Target, a DUF4783 domain-containing protein from unclassified Bacteroidota: MPYINRNIQIITNKGILRIVVLMFFSTLLFNNNMQGQSINEIKTQCIKALQTNNIDNFVSTFSNPIEIALPEKENSYSKIQAQEVMRKFLKENKTKSFKVKQSGKSTGGSEFVIAILKTESNIEYQLYLLITNSDNKANLHLVEFELNDE

Starting minibinder, 92 residues: SKLERYDRRAAEIMGGLFEPIGEAGDESEEEREERLEDARNNALAAETIHKQMISMVENDPELASSPRFRAIYETAKENLAFVRRVLAEVDS

Modelled complex:
Amino acid sequence: MPYINRNIQIITNKGILRIVVLMFFSTLLFNNNMQGQSINEIKTQCIKALQTNNIDNFVSTFSNPIEIALPEKENSYSKIQAQEVMRKFLKENKTKSFKVKQSGKSTGGSEFVIAILKTESNIEYQLYLLITNSDNKANLHLVEFELNDE
Amino acid sequence: SKLERYDRRAAEIMGGLFEPIGEAGDESEEEREERLEDARNNALAAETIHKQMISMVENDPELASSPRFRAIYETAKENLAFVRRVLAEVDS
Repeated sequence: MPYINRNIQIITNKGILRIVVLMFFSTLLFNNNMQGQSINEIKTQCIKALQTNNIDNFVSTFSNPIEIALPEKENSYSKIQAQEVMRKFLKENKTKSFKVKQSGKSTGGSEFVIAILKTESNIEYQLYLLITNSDNKANLHLVEFELNDE
Repeated sequence: SKLERYDRRAAEIMGGLFEPIGEAGDESEEEREERLEDARNNALAAETIHKQMISMVENDPELASSPRFRAIYETAKENLAFVRRVLAEVDS
């Protein structure tokens, strides 16, 4: 039965080579052509969107799922549900002033932002954002609004 | 709870402090200054949040009575001491 073994070896060797070549080219294409927005770009977009009350630009940064904490509710949401929840909150809490207190790096190149957001109705929130890489693109993975009672 | 959210934030902030401080091979002066500034920012944020966590537990007997929250409290004290050493190093 040597031709059966020879055919198995030929198929296996060519199959392995094609798989290795495809994985190598996929890696090259992925590294060269699949570069989404960076963590810094998403961080900047989140800050600018909140500063300018651009709700669409803020919620477009959301990962799936995303962790949201608001004064009266806290949950892990799907991206779509999180966008609905956050649109409602931000329509009721438009920014009057915004100040970044600290920002920095976290594990795996993630970045955090701690800010104070004062609304047009003079409600003051402490804001915490965490931007991380998932599936080779940066997203907002966590956002918390907490009443700043001192 | 607020203490548990702060514990998660603290862990995220502390994660940025585990990069080596000291010798970096062919690090440029600009890269070194950026790395030190990043460490300072993380250490300042970590100092603030650990102080807040400690205060929460010390001011709330219900939190202090829980073994889980006491463990968070004791870790926060250790982390605060570490963070203050990082700040002293970065500021030297």

The site lies on the target's strands. The binder's first helix faces acidic Glu74, Glu144 and Glu146 and aromatic Tyr128 and Phe112, while its second faces Gln102, Lys105 and Phe112. Residues mentioned here belong to the target if numbered 67 or above, and otherwise to the binder. All structures and binding outcomes are computer predictions, not measurements.

The binder's Arg9 forms salt bridges with Glu144 and Glu146, hydrogen-bonds to Gln126 and rests against Tyr128; Glu34 has no lasting contact. Can you tell whether predicted binding gets worse or better with Arg9Val + Glu34Asp? Much worse, most likely. The mutant finds no reliable placement, perhaps because valine has neither arginine's reach nor its charge.

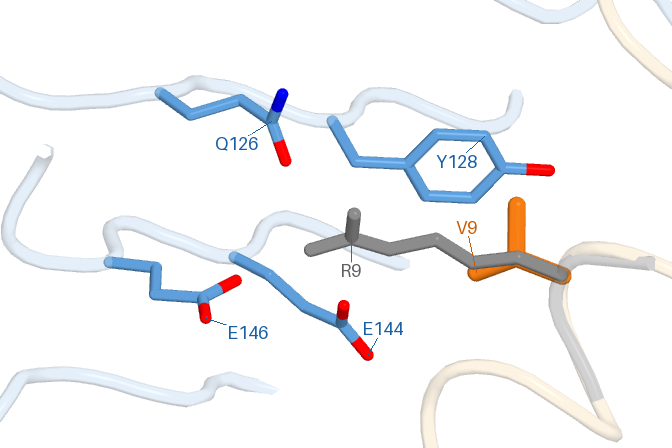
Arg9Val overlaid on the earlier pose near Tyr128, Glu144 and Glu146, with the old side chain gray, the new orange and target residues blue. The close-ups each come from a single predicted structure, whose polar contacts are dashed; a bond that most other predictions lack is treated as absent in the text.

Beside Arg9, Arg8 grazes Glu144, and Gly15 grazes Ser106 and Thr107. Is modelled binding worse or better with Arg8Tyr + Arg9Trp + Gly15Leu? Far worse. No dependable pose emerges. Trading two positive charges for bulky rings beside acidic residues may be responsible.

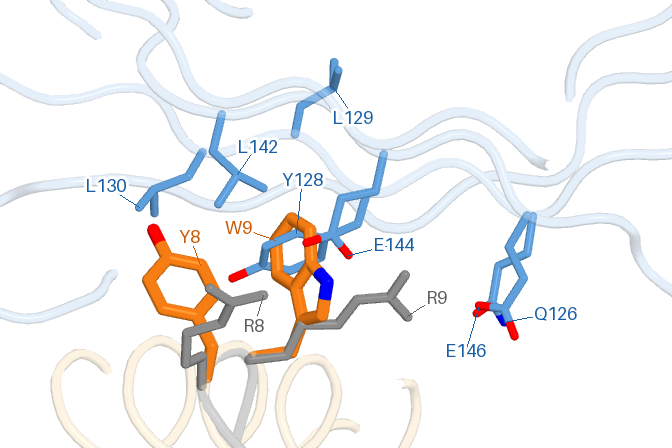
Arg9Trp + Arg8Tyr overlaid on the earlier pose near Tyr128, Leu142 and Glu144.

Arg5 forms a salt bridge with Glu74. Glu12 hydrogen-bonds to Ser106 and Tyr128 and leans on Leu130. Does Arg5Asn + Glu12Lys bring stronger predicted binding than the best design so far? No, it weakens greatly, and the pose becomes uncertain. Asparagine cannot form a salt bridge and lysine cannot accept a hydrogen bond, so either could contribute.

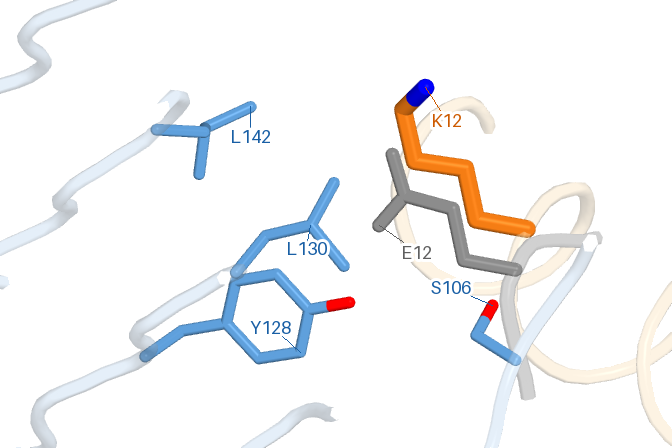
Glu12Lys near Ser106, Tyr128, Leu130 and Leu142.

Glu12Arg + Gly15Lys + Leu44Gln replaces that same glutamate and two peripheral residues, with Leu44 just brushing Gln102. Would you expect binding to get worse or better? Worse, most likely. The binder shifts, and all three new residues touch the target only lightly. Thr48 gains a hydrogen bond to Gln102, but Arg9 loses its bridge to Glu146. The loss of Glu12's hydrogen bonds is a plausible cause.

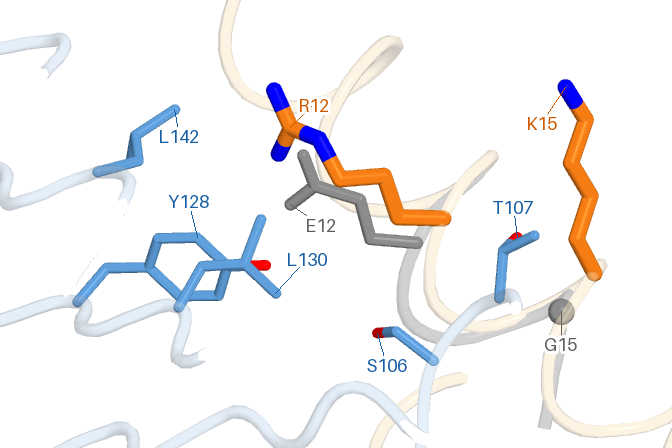
Glu12Arg + Gly15Lys near Ser106, Thr107 and Tyr128.

Arg9Tyr + Glu34Gln returns to the arginine bridging Glu144 and Glu146 and the glutamate without a steady partner. Is predicted binding worse or better? Far better, and both replacements are carried forward. Tyr9 lies against Tyr128, Leu142 and Glu144 and hydrogen-bonds to Glu144. As the pose adjusts, Tyr6 switches from Glu146 to Glu144, Arg8 pairs with Glu67, and Leu44 settles against Gln102.

Tyrosine probably suits this partly greasy, partly acidic patch by combining a ring with a hydroxyl, which valine and tryptophan do not. Gln34 still has no steady contact, though its contribution is not tested separately.

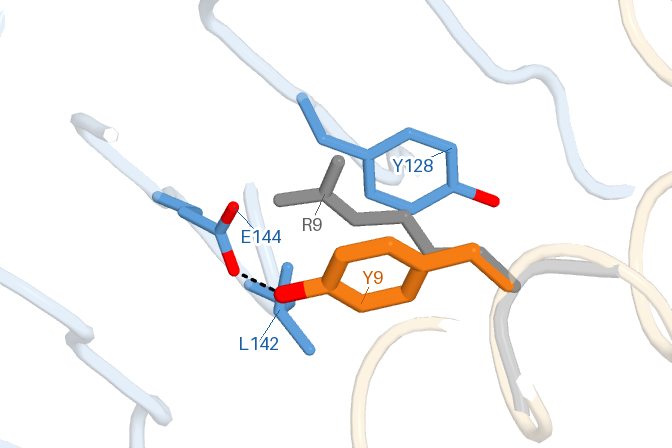
Arg9Tyr near Tyr128, Leu142 and Glu144, with the old binder overlaid on the new pose.

On the second helix, Asn42 hydrogen-bonds to the backbone of Lys105 and touches Phe112, while Ala45 rests on Gln102 and Phe112. Ser65, on the third, has no steady contact. Does Asn42Thr + Ala45Gly + Ser65Ala strengthen predicted binding? Yes, and this mutant becomes the best design so far. Thr42 keeps the hydrogen bond, Gly45 only skims the target, and Ala65 stays clear. Glu12 leaves Leu130 and gains hydrogen bonds with Thr107, while Asp38 packs against Lys105. Smaller side chains may let the helix seat better, although no single replacement can be credited.

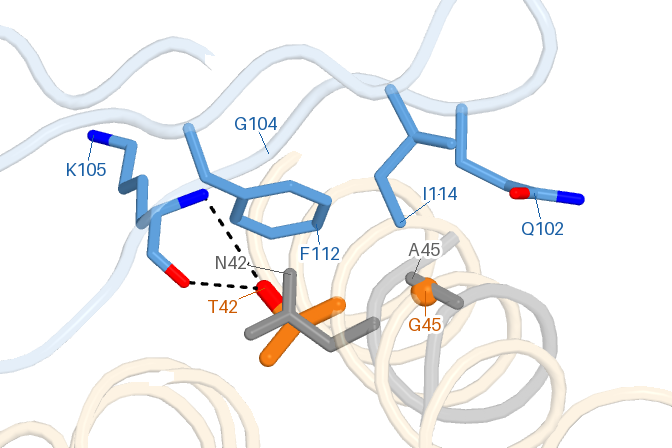
Asn42Thr + Ala45Gly near Gln102, Lys105 and Phe112.

Thr42 now holds the Lys105 backbone, and Gly45 sits close to Gln102, Phe112 and Ile114. Is binding likely to get worse or better with Thr42Asp + Gly45Val? Much worse. Asp42 keeps the hydrogen bond and Val45 meets Gln102 and Ser103, but the binder moves. Despite new Tyr6 contacts, Arg5 loses a bridge to Glu146, and Glu12 loses hydrogen bonds to Thr107 and Tyr128. Valine's bulk may push the helix out of position.

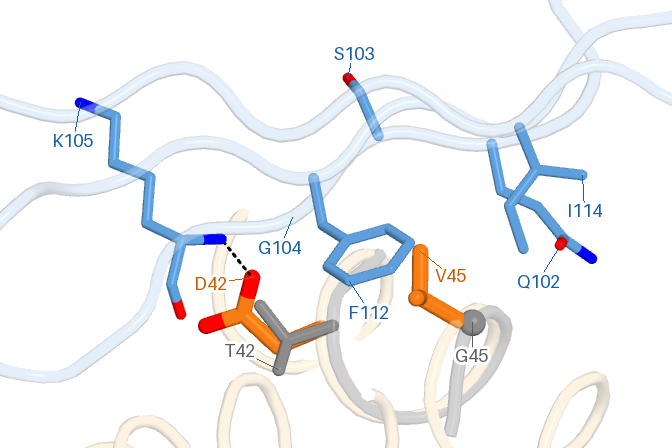
Gly45Val + Thr42Asp near Gln102, Ser103 and Lys105, with the old binder overlaid on the new pose.

In the best design so far, Arg5 bridges Glu74, Glu144 and Glu146, and Glu12 bonds to Thr107 and Tyr128. Is predicted binding worse or better with Arg5Glu + Glu12Ile? Far worse, with no trustworthy pose. Glu5 would probably be repelled by the acidic cluster, and isoleucine's side chain cannot hydrogen-bond.

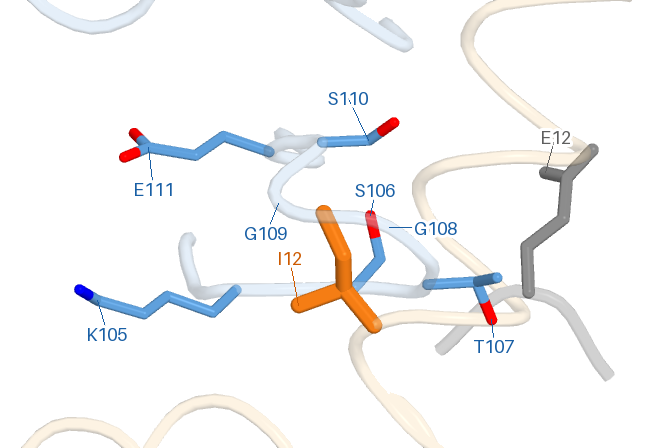
Glu12Ile overlaid on the earlier pose near Lys105, Ser106 and Thr107.

Arg5Val + Asp38Leu replaces that bridging arginine and the aspartate resting on Lys105. Does it bring stronger modelled binding? No, binding weakens sharply. The binder adopts a different pose, with Val5 on Leu142 and Leu38 hardly reaching Lys105. Charge pairing may help set the orientation in a way these greasy side chains cannot.

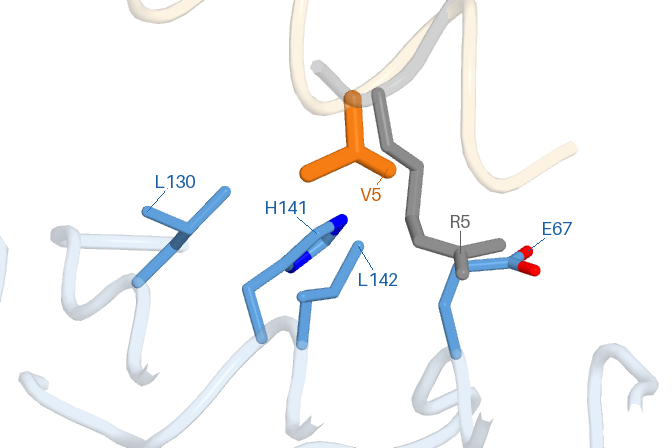
Arg5Val near Glu67, Leu130 and Leu142, with the old binder overlaid on the new pose.

Tyr6 and Tyr9 both hydrogen-bond to Glu144, and Tyr9 also covers Tyr128 and Leu142. Can you tell whether predicted binding gets worse or better with Tyr6Lys + Tyr9Glu? Much worse, most likely. The mutant has no convincing placement. Both rings are gone, and Glu9 would bring an unfavorable negative charge beside Glu144.

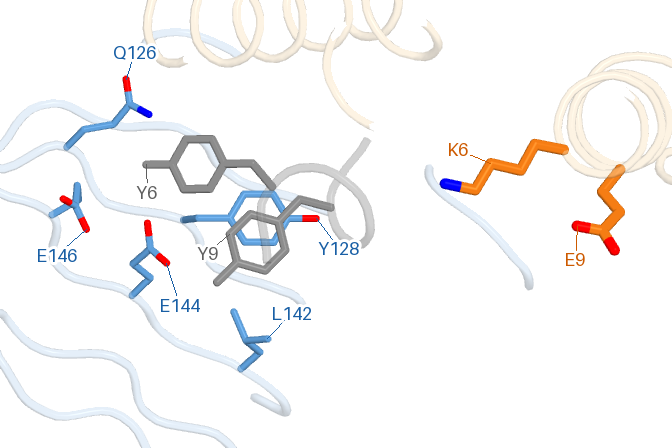
Tyr9Glu + Tyr6Lys overlaid on the earlier pose near Tyr128, Glu144 and Glu146.

Leu44 rests on Gln102, which neighboring Gly45 only skims. Is computed binding worse or better with Leu44His + Gly45Pro? Far worse. Both new residues contact Gln102, but Tyr9 loses its packing against Glu144, Glu12 loses its bond to Tyr128, and Ile49 slides from Ile114 to Tyr128. Proline adds bulk and tends to distort helices, which could explain the shift.

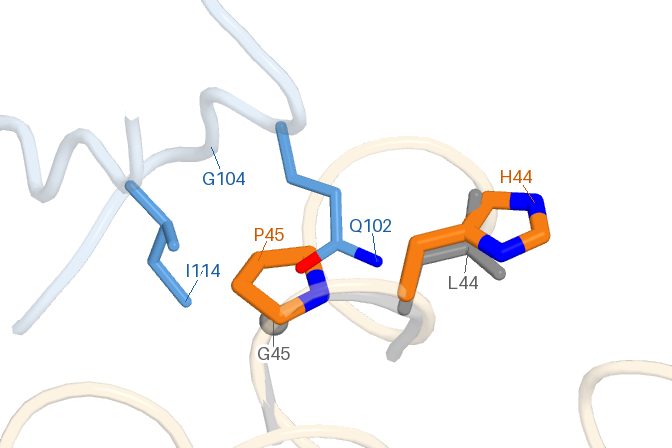
Gly45Pro + Leu44His near Gln102, Gly104 and Ile114, with the old binder overlaid on the new pose.

Ser1, at the binder's tip, grazes Glu74, while Thr42 bonds to the Lys105 backbone. Does Ser1Glu + Thr42Gln strengthen predicted binding? No, it weakens. The pose shifts, Glu1 has no steady contact, and Gln42 touches Lys105 without the hydrogen bond. Glutamine may be too long to make it.

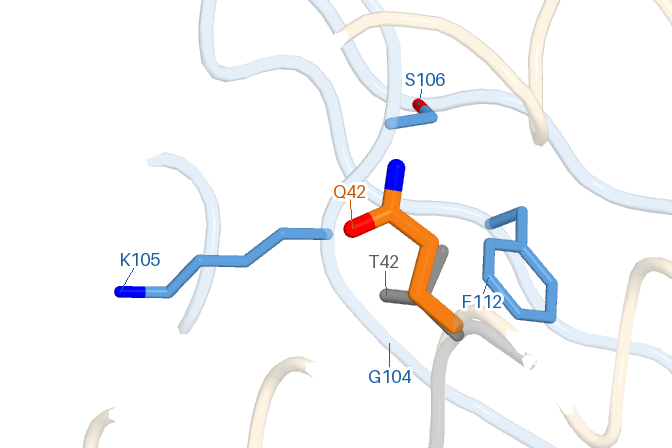
Thr42Gln near Gly104, Lys105, Ser106 and Phe112.

Arg8 pairs with Glu67, Tyr9 covers Tyr128 and Leu142, and Ile13 nestles against Phe112 and Tyr128. Would you expect binding to get worse or better with Arg8Asn + Tyr9Ile + Ile13Arg? Much worse, most likely. No reliable complex is predicted. The mutant gives up a salt bridge and a ring while putting charge against an aromatic patch, and any of these could matter.

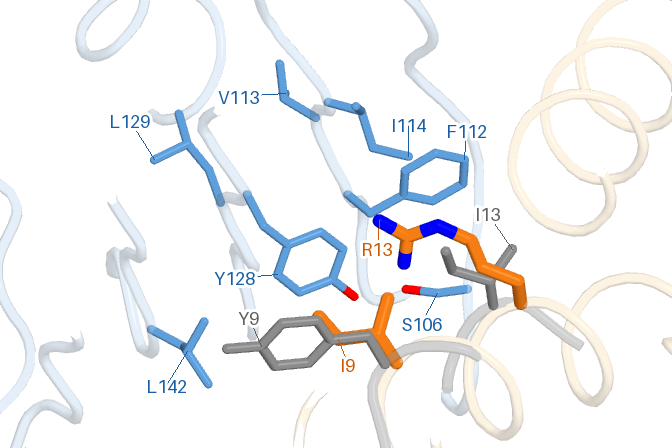
Ile13Arg + Tyr9Ile overlaid on the earlier pose near Phe112, Tyr128 and Leu142.

Ile13Leu + Asp38Glu keeps the chemical class of both residues, one touching Phe112 and Tyr128, the other Lys105. Is predicted binding worse or better? Far worse. In the shifted pose, Leu13 retains only Phe112, Glu38 scarcely meets Lys105, and Glu12 loses its bond to Tyr128. Side-chain shape and length appear to matter as well as chemistry.

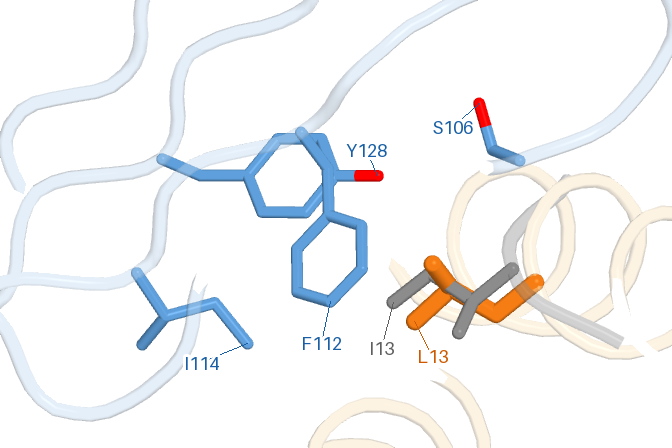
Ile13Leu near Ser106, Phe112, Ile114 and Tyr128.

Tyr6 bonds to Glu144, Asn41 lightly touches Gln102 through Gly104 and Phe112, and Thr42 holds the Lys105 backbone. Does Tyr6Arg + Asn41Asp + Thr42Asn bring stronger predicted binding? No, it weakens greatly, leaving no dependable pose. Asn42 is tolerated in earlier designs, so suspicion falls on the other two replacements, though the contacts do not settle it.

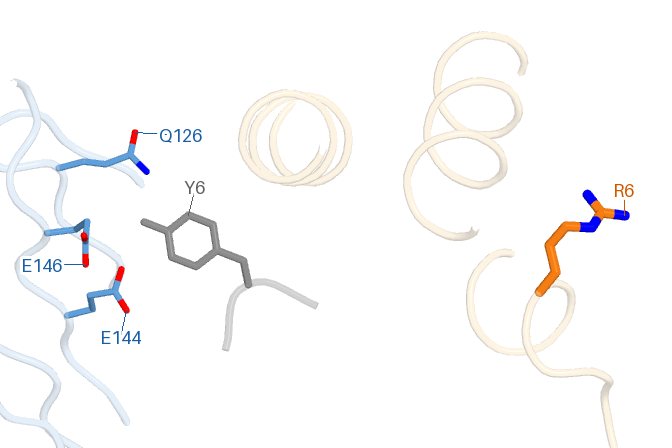
Tyr6Arg overlaid on the earlier pose near Gln126, Glu144 and Glu146.

The best design overall carries Arg9Tyr + Glu34Gln + Asn42Thr + Ala45Gly + Ser65Ala. It has a confidently modelled interface and is predicted to bind far better than the start.

Its sequence: SKLERYDRYAAEIMGGLFEPIGEAGDESEEEREQRLEDARNTALGAETIHKQMISMVENDPELAASPRFRAIYETAKENLAFVRRVLAEVDS

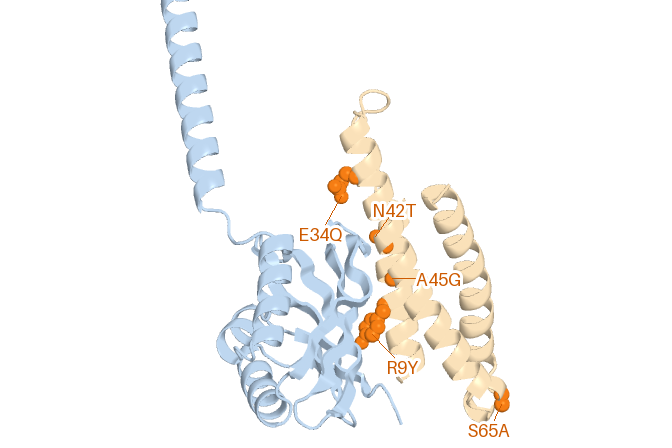
The final complex, with the target pale blue, the binder pale orange and side chains that differ from the start as orange spheres.

Since replacements always come in groups, lessons about single positions are inferences. On the first helix, the predictions favor positive side chains facing the target's acids: Arg5 at Glu74, Glu144 and Glu146, supported by Lys2 at Glu146 and Arg8 at Glu67. They favor tyrosines at 6 and 9 to bond with Glu144, isoleucine at 13 against Phe112 and Tyr128, and glutamate at 12 to bond with Tyr128 and Thr107.

On the second helix, they favor short polar residues, Asp38 and Thr42, at Lys105, and minimal bulk at 45. Leu44, Thr48, Ile49 and Gln52 complete the contact with Gln102, Ile114 and Gln126. The predictions argue against removing the charge at 5, placing acids at 5 or 9, swapping either tyrosine for a charged residue, making 12 basic or greasy, lengthening 38 or 42, and filling 45 with valine or proline.